# Tuning a nanobody against a Tumebacillus exonuclease domain-containing protein

The target, an exonuclease domain-containing protein from Tumebacillus: MTYVIFDLEWVATFAKGQVPEIISIGAVKLDRDLNECGQFASFVRPKRARMLNKRTVRMTKIRPEDVRTSEDFAKVWKKFLQWIGDEEYFLLTWGPTDIRTLLANCKMHRVPLAWLRNYNDLQAEFGRLQELKNQTGLMEALEALQLKPIGAHHSAVDDARNTAQIFKSLYNKLQLVRNNHAGLLKAFAPKQPRRPSRTLSTQSRTRRGKHEERVERAGRKP

The starting binder, a nanobody numbered sequentially along its chain: QVQLQESGGGLVQPGGSLRLSCAASGLTISNYGMGWFRQAPGKEREFVAMIIESGGSTDYADSVKGRFTISRDNGKNTVYLQMDSLKPEDTAVYYCAAGPSVGSGYGHGRFYSSWGQGTQVTVSS

Predicted structure:
């Protein structure tokens, strides 16, 4: 059993339906004793947004030249899975935007989802354990747990290592789920366009969907 | 606790050679990309060389290609930098760093999360 904590950076989007294209992946691997046993980091060449907009550069500090010569998402993701290896694993992130963005990029690049299992959002677990109603940023959570931030660059690898600190601190209280790919696809996969009805009908929606929080931004979560 | 300890620095005349060593504890170097960086007085830290797992994939800064050779001994958990044909411009504190074993961007210090304290190399006539 290994634990793969990862973080993504992506292109800021300005219009509905734009895919936030991943431009960086950073990850750390922990063994069953929670010792760090590897790191992965890569820039990713975006398919459609090769000239990074100014907001993306400002938010991520990733320059167009850093990504222009890099491999595309499908090749980088294949290397990431090879690096994870054949041992059973959990995938972990700080917040739900990374998995939503990842699934959108897999669809865009026609990457199969056989790797998608045992995913857990540590931000949601932190909120549950602290009985909080609002999402807590990574740096705020480190402070609440009296953990010293790792790294000076706020790179995806640094954020993955900081998320791993929180994971280790909370390990004995976490309720990690396995084999949850079907639920993740239902919750986070890009939705198919809805077909119009041939008859006039009132579409009903649950009241729970009326409060949409916009969380889409370039590459980083607070 | 991860620790990287550099050694083998010193004073050498131009044209001379030094071999730097970086002994690692608290991590297994075959799980990481290992790099050397340097910082001259009043300048920013710059990439020198890196080596990734399999021991066959290396990269060098243009300023040191053909003069410096990075290598490792996984059995001793140690990385080396052989520096030949040294120039006054090579004068710097040299740092060992551990970073990603797979991916791109090995020349960017932002991807290296574990660093040694450094060893001084001085090339003076």

Every structure and binding effect here is computed, not measured.

## Trial 1: Pro100→Met

Is the Pro100→Met variant predicted to improve on the starting design? No, it is a large step backward. Pro100, in the binder's CDR3 loop, rests against the target's Phe40 and Ala41, and with methionine no reliable binding pose emerges. Proline restricts the backbone, so it may hold the loop in a shape that suits this target strand.

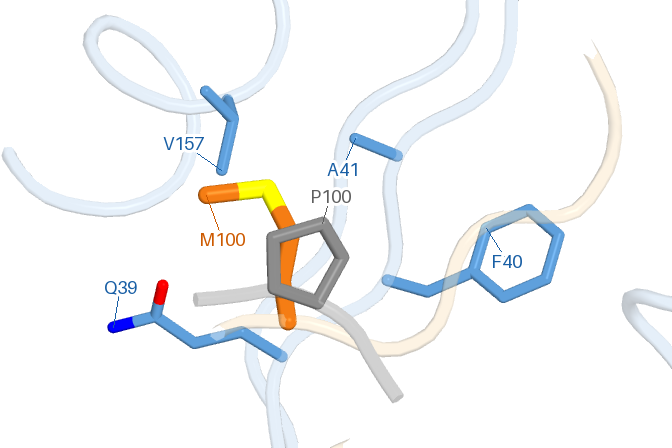
Pro100→Met beside target Gln39, Phe40, Ala41 and Val157, with the old side chain gray, the new one orange and target residues blue. Dashes in these pictures mark polar contacts in a single prediction; the text follows the consensus of the predictions, so the two can differ.

## Trial 2: Ser104→Arg

In which direction does Ser104→Arg move predicted binding? Downward. Ser104 in CDR3 hydrogen-bonds to the target's Ser42 and pairs backbone to backbone with Ala41. Arginine loses these bonds and only grazes target Thr69 and Ser70. The binder shifts, gaining some contacts elsewhere, but its Val102 lets go of target Phe40, Ala41 and Trp83. A long side chain seems unable to replace serine's short-range bonding.

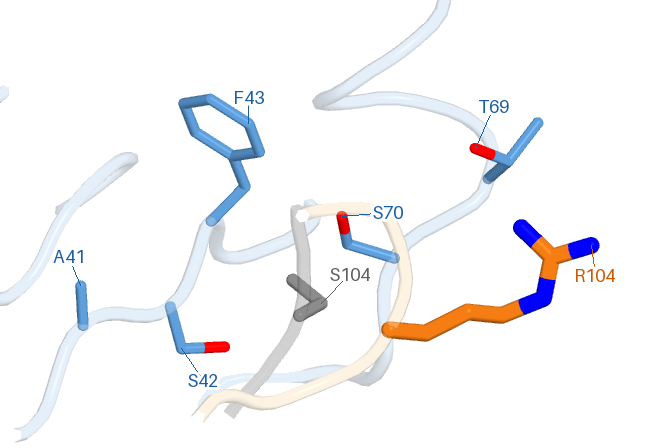
Ser104→Arg with target Ala41, Ser42, Phe43, Thr69 and Ser70.

## Trial 3: Tyr32→Glu

How would binding shift if the binder took on Tyr32→Glu? It is predicted to weaken greatly. Tyr32 in CDR1 lies against the target's Gln39, whereas the glutamate variant finds no dependable pose. The mutation trades a broad aromatic ring for a negative charge, and this trial alone cannot say which change matters.

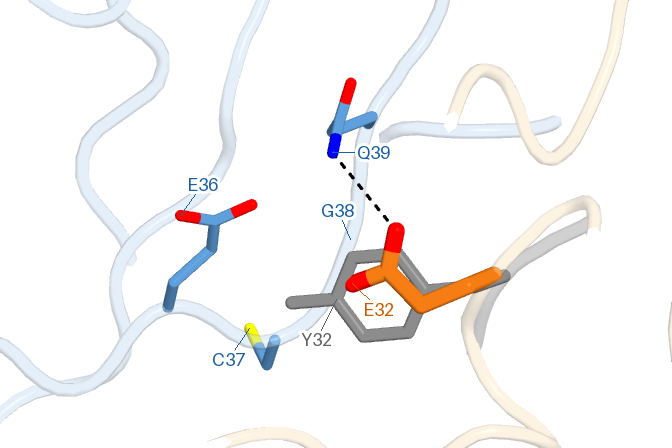
Tyr32→Glu beside the target stretch from Glu36 to Gln39.

## Trial 4: Ser113→Gln

Does Ser113→Gln give the target a stronger partner than the parent sequence? No, the prediction is for a roughly equivalent one. Ser113 in CDR3 touches the target's Arg161 and bonds to it through its backbone, while glutamine hydrogen-bonds to target Gln39 instead. As the pose moves, binder Ser101 and Gly103 gain backbone bonds and Val102 loses contacts. The gains and losses may cancel, and Ser113 stays.

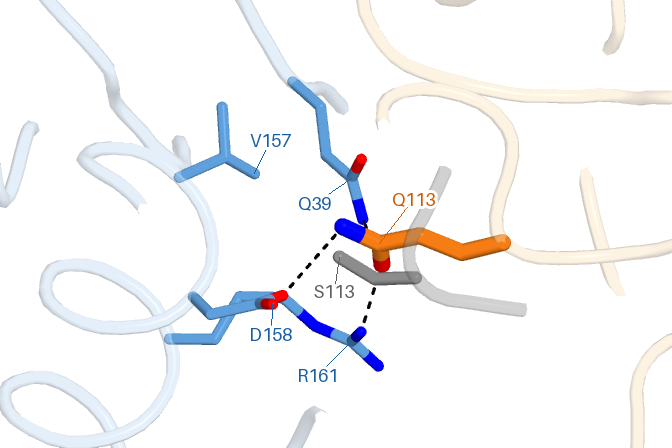
Ser113→Gln with target Gln39, Val157, Asp158 and Arg161.

## Trial 5: Tyr32→Thr

After Tyr32→Thr, how well is this binder expected to bind? Far less well than before. Tyrosine's contact with target Gln39 again gives way to a complex with no trustworthy pose. Threonine is neutral and has a hydroxyl of its own, so the likelier explanation for both results at this position is the missing ring and its reach.

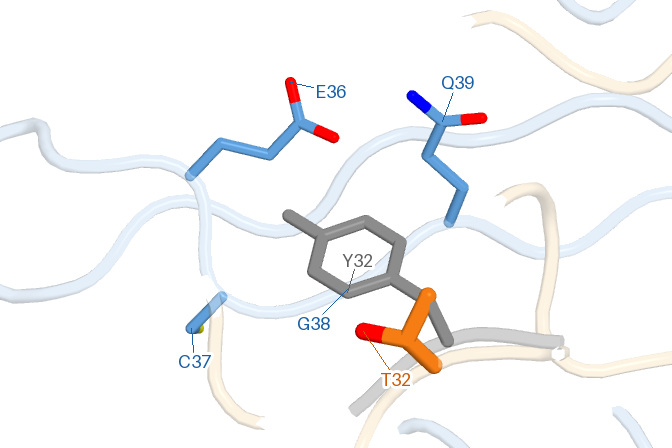
Tyr32→Thr next to target Glu36, Cys37, Gly38 and Gln39.

## Trial 6: Pro100→Trp

Does the Pro100→Trp variant bind more tightly than the parent sequence? No, predicted binding is weaker. Tryptophan keeps proline's target partners, Phe40 and Ala41, and adds Ala27, Val28, Gln39, Val157 and Arg161. However, the binder repositions, parting its Tyr32 from target Gln39 and its Val102 from Phe40 and Ala41. The extra surface may soften the loss compared with methionine, but proline's compact, rigid ring still seems the best fit.

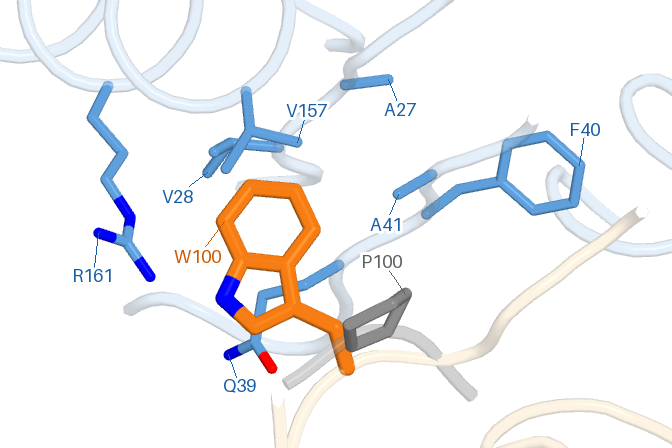
Pro100→Trp among target Ala27, Val28, Gln39, Phe40, Ala41, Val157 and Arg161.

## Trial 7: Ala98→Val

Is Ala98→Val predicted to be an improvement on the parent sequence? Yes, and it is carried forward. Ala98, at the base of CDR3, only brushes target Gln39, and valine brushes both Gln39 and Arg161. Elsewhere, binder Phe111 gains a backbone hydrogen bond to Gln39, while Ser113 stops leaning on Arg161. Such light contact hardly explains the gain, so the branched side chain may work indirectly by supporting the loop.

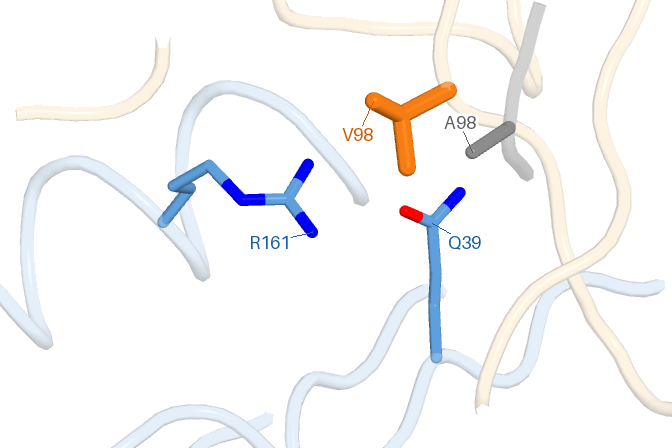
Ala98→Val near target Gln39 and Arg161.

## Trial 8: Arg110→His

Which way does modelled binding go with Arg110→His? It deteriorates. In the new parent sequence, Arg110 in CDR3 forms a salt bridge with target Glu9, bonds to the backbone of Thr60 and lies against Phe43 and Ile62. Histidine keeps the Ile62 contact and a backbone bond to target Ser155, but loses the links to Glu9, Thr60 and Phe43. It is probably too short, and too seldom charged, to stand in for arginine.

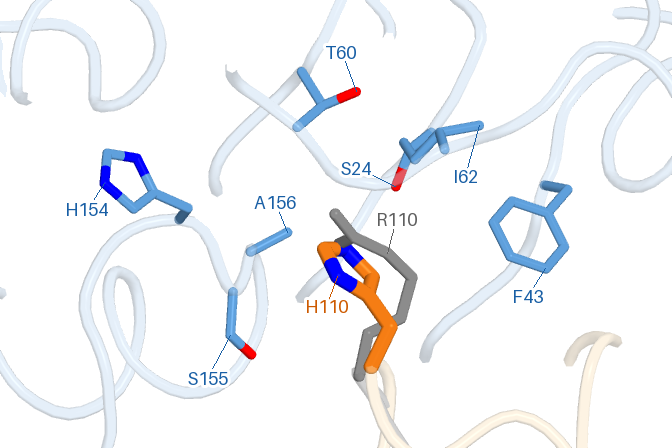
Arg110→His with target Ser24, Phe43, Thr60, Ile62, His154, Ser155 and Ala156.

## Trial 9: Arg110→Tyr

What would happen to binding if the binder took on Arg110→Tyr? It is predicted to weaken sharply. Tyrosine retains contact with target Phe43 and Ile62 and finds hydrogen bonds to Ser24 and the backbone of Ala156. Yet the pose shifts, and the Glu9 salt bridge and Thr60 bond disappear. As with histidine, a ring appears to be a poor substitute for a long, positively charged side chain.

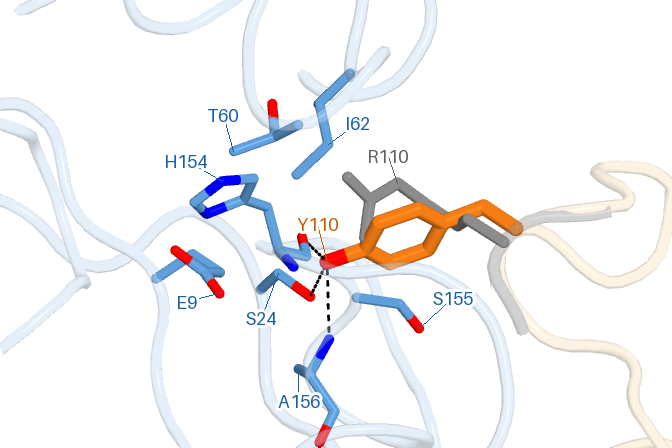
Arg110→Tyr with target Glu9, Ser24, Thr60, Ile62, His154, Ser155 and Ala156.

## Trial 10: Ser104→Asp

Would Ser104→Asp make the binder a stronger partner for the target? No, a weaker one is predicted. Ser104 now hydrogen-bonds to target Ser42 and to the backbones of Ala41 and Phe43, while aspartate holds no lasting contact. With both charges faring worse here, the site seems to prefer a small, neutral hydrogen-bonding group.

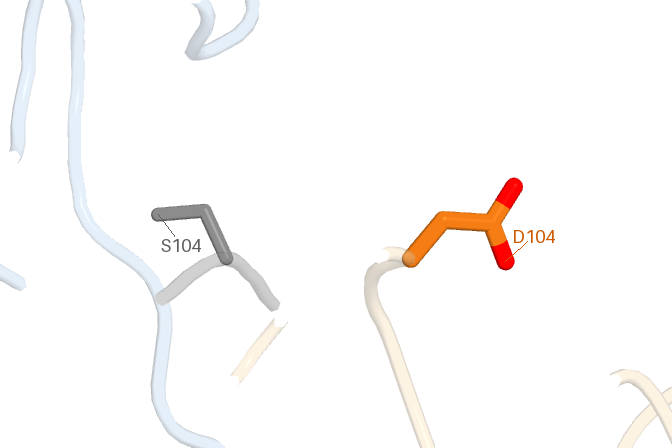
Ser104→Asp, with the old binder laid onto the new pose and no target residue near enough to draw.

## Trial 11: Phe111→Tyr

How well should the binder bind after Phe111→Tyr? Much less well, by prediction. Phe111 in CDR3 sits against target Ala41, Ser42 and Phe43, and its backbone bonds to Gln39. Tyrosine keeps all but the Ser42 contact, touches Val157 and hydrogen-bonds to Ser24. These contacts do not explain so large a drop, though the added hydroxyl may crowd a tight space.

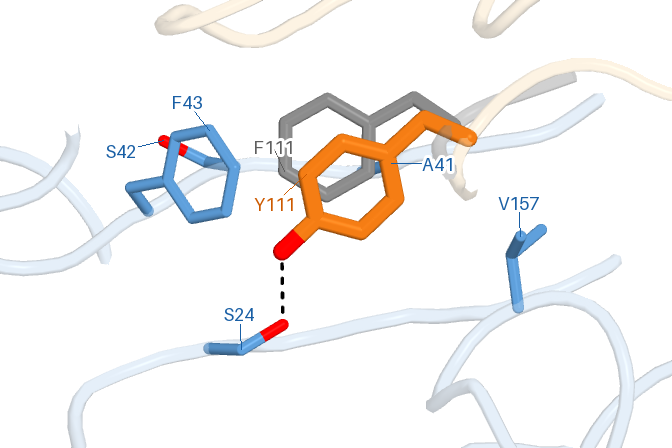
Phe111→Tyr among target Ser24, Ala41, Ser42, Phe43 and Val157.

## Trial 12: Phe111→Gln

Is the Phe111→Gln variant predicted to bind more tightly than the parent sequence? Yes, far more tightly, and it joins Val98 in the parent sequence. Glutamine preserves the contacts with target Gln39, Ala41 and Phe43 and adds a hydrogen bond to the backbone of Ala41. Binder Tyr32 also gains bonds to the backbones of target Cys37 and Gly38, and Val98 bonds to Gln39, although Ser101 loses a bond there. A slim, flexible amide can plausibly satisfy the strand's backbone in a way that neither ring does.

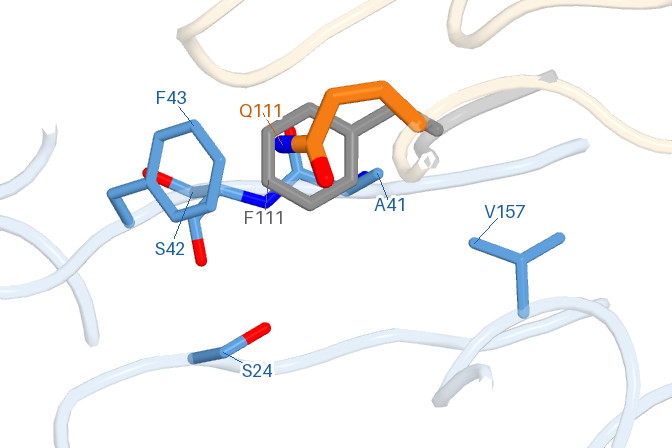
Phe111→Gln among target Ser24, Ala41, Ser42, Phe43 and Val157.

## Trial 13: Gly103→Arg

Does Gly103→Arg improve on the parent sequence? No, it is a major step backward in predicted binding. Gly103 in CDR3 skims target Phe40, Ala41, Ser42 and Lys79, whereas arginine makes no stable contact. Its binder neighbors suffer too: Pro100 leaves target Gln39 and Phe40, and Val102 loses its backbone pairing with Ala41. Glycine's tiny size or backbone freedom may let the loop lie close to the strand.

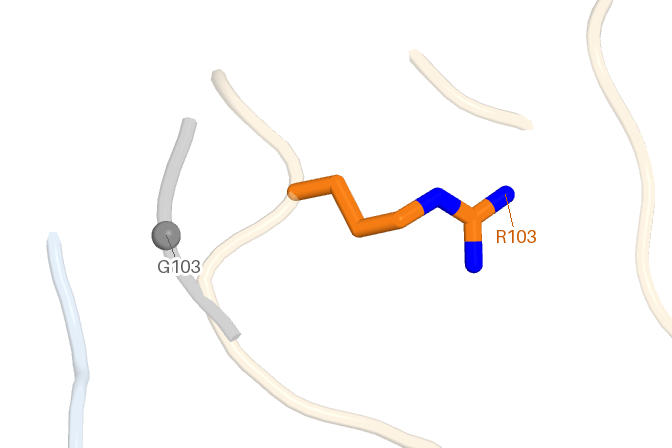
Gly103→Arg, with the old binder laid onto the new pose and no target residue within drawing range.

## Trial 14: Tyr112→Asp

In which direction does Tyr112→Asp take computed binding? Steeply downward. Tyr112 in CDR3 makes only glancing contact with target Gln39 and Asp158, yet the aspartate variant has no convincing pose. The ring may brace the binder's own loop, or the new negative charge may be repelled by Asp158. Either way, a residue with little target contact is not necessarily free to change.

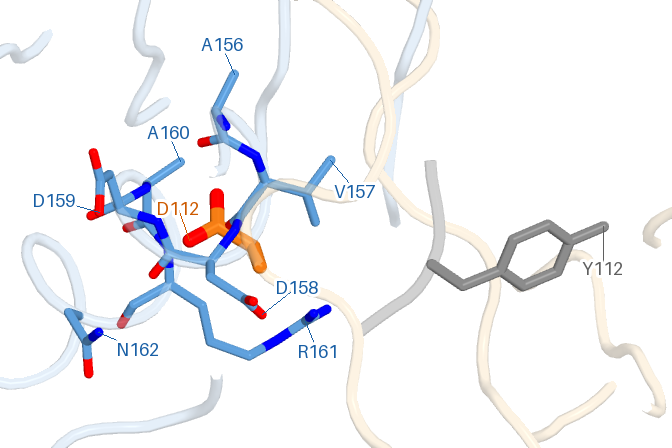
Tyr112→Asp, with the variant laid onto the earlier design's pose, beside target residues Ala156 through Asn162.

## Trial 15: Gln111→Ile

How would binding respond to Gln111→Ile? It would likely weaken, according to the prediction. Isoleucine still nestles against target Ala41 and Phe43 and keeps the backbone bond to Gln39, but its side chain cannot hydrogen-bond to Ala41. A new bond from binder Tyr32 to the backbone of target Glu36 does not make up the difference. This supports the idea that glutamine's amide matters beyond its modest size.

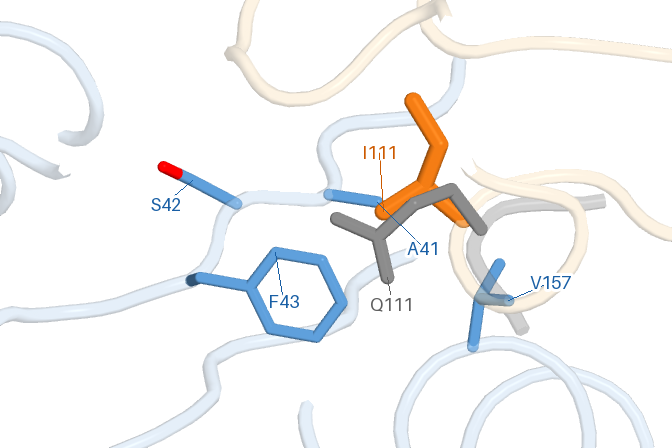
Gln111→Ile with target Ala41, Ser42, Phe43 and Val157.

## The resulting design

The best design carries Ala98→Val/Phe111→Gln. It is predicted to bind far better than the starting nanobody, with a confidently modelled interface.

Its sequence: QVQLQESGGGLVQPGGSLRLSCAASGLTISNYGMGWFRQAPGKEREFVAMIIESGGSTDYADSVKGRFTISRDNGKNTVYLQMDSLKPEDTAVYYCAVGPSVGSGYGHGRQYSSWGQGTQVTVSS

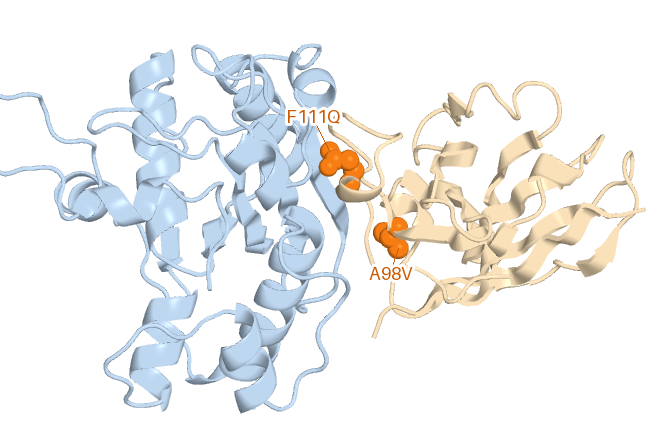
The whole final complex, with the target pale blue, the binder pale orange and the side chains that differ from the start as orange spheres.

## What this target wants from a binder

The predictions favor a CDR3 that lies closely along the target strand from Gln39 to Phe43 and bonds to its backbone. In the binder, that means rigid Pro100, backbone pairing by Ser101 and Val102, tiny Gly103 and a small, neutral hydroxyl at Ser104. Position 111 does best with an amide that reaches the backbone of target Ala41, and valine is preferred to alanine at position 98.

Around this core, the predictions favor tyrosine at binder position 32 against target Glu36 to Gln39, arginine at 110 for target Glu9, and keeping Tyr112. Position 113 accepts serine or glutamine about equally.

They disfavor larger residues at binder positions 100 and 103, charge at 104, loss of the ring at 32 or 112, histidine or tyrosine at 110, and aromatic or purely hydrophobic side chains at 111. Added contacts are not expected to help when they displace the ones that anchor the loop.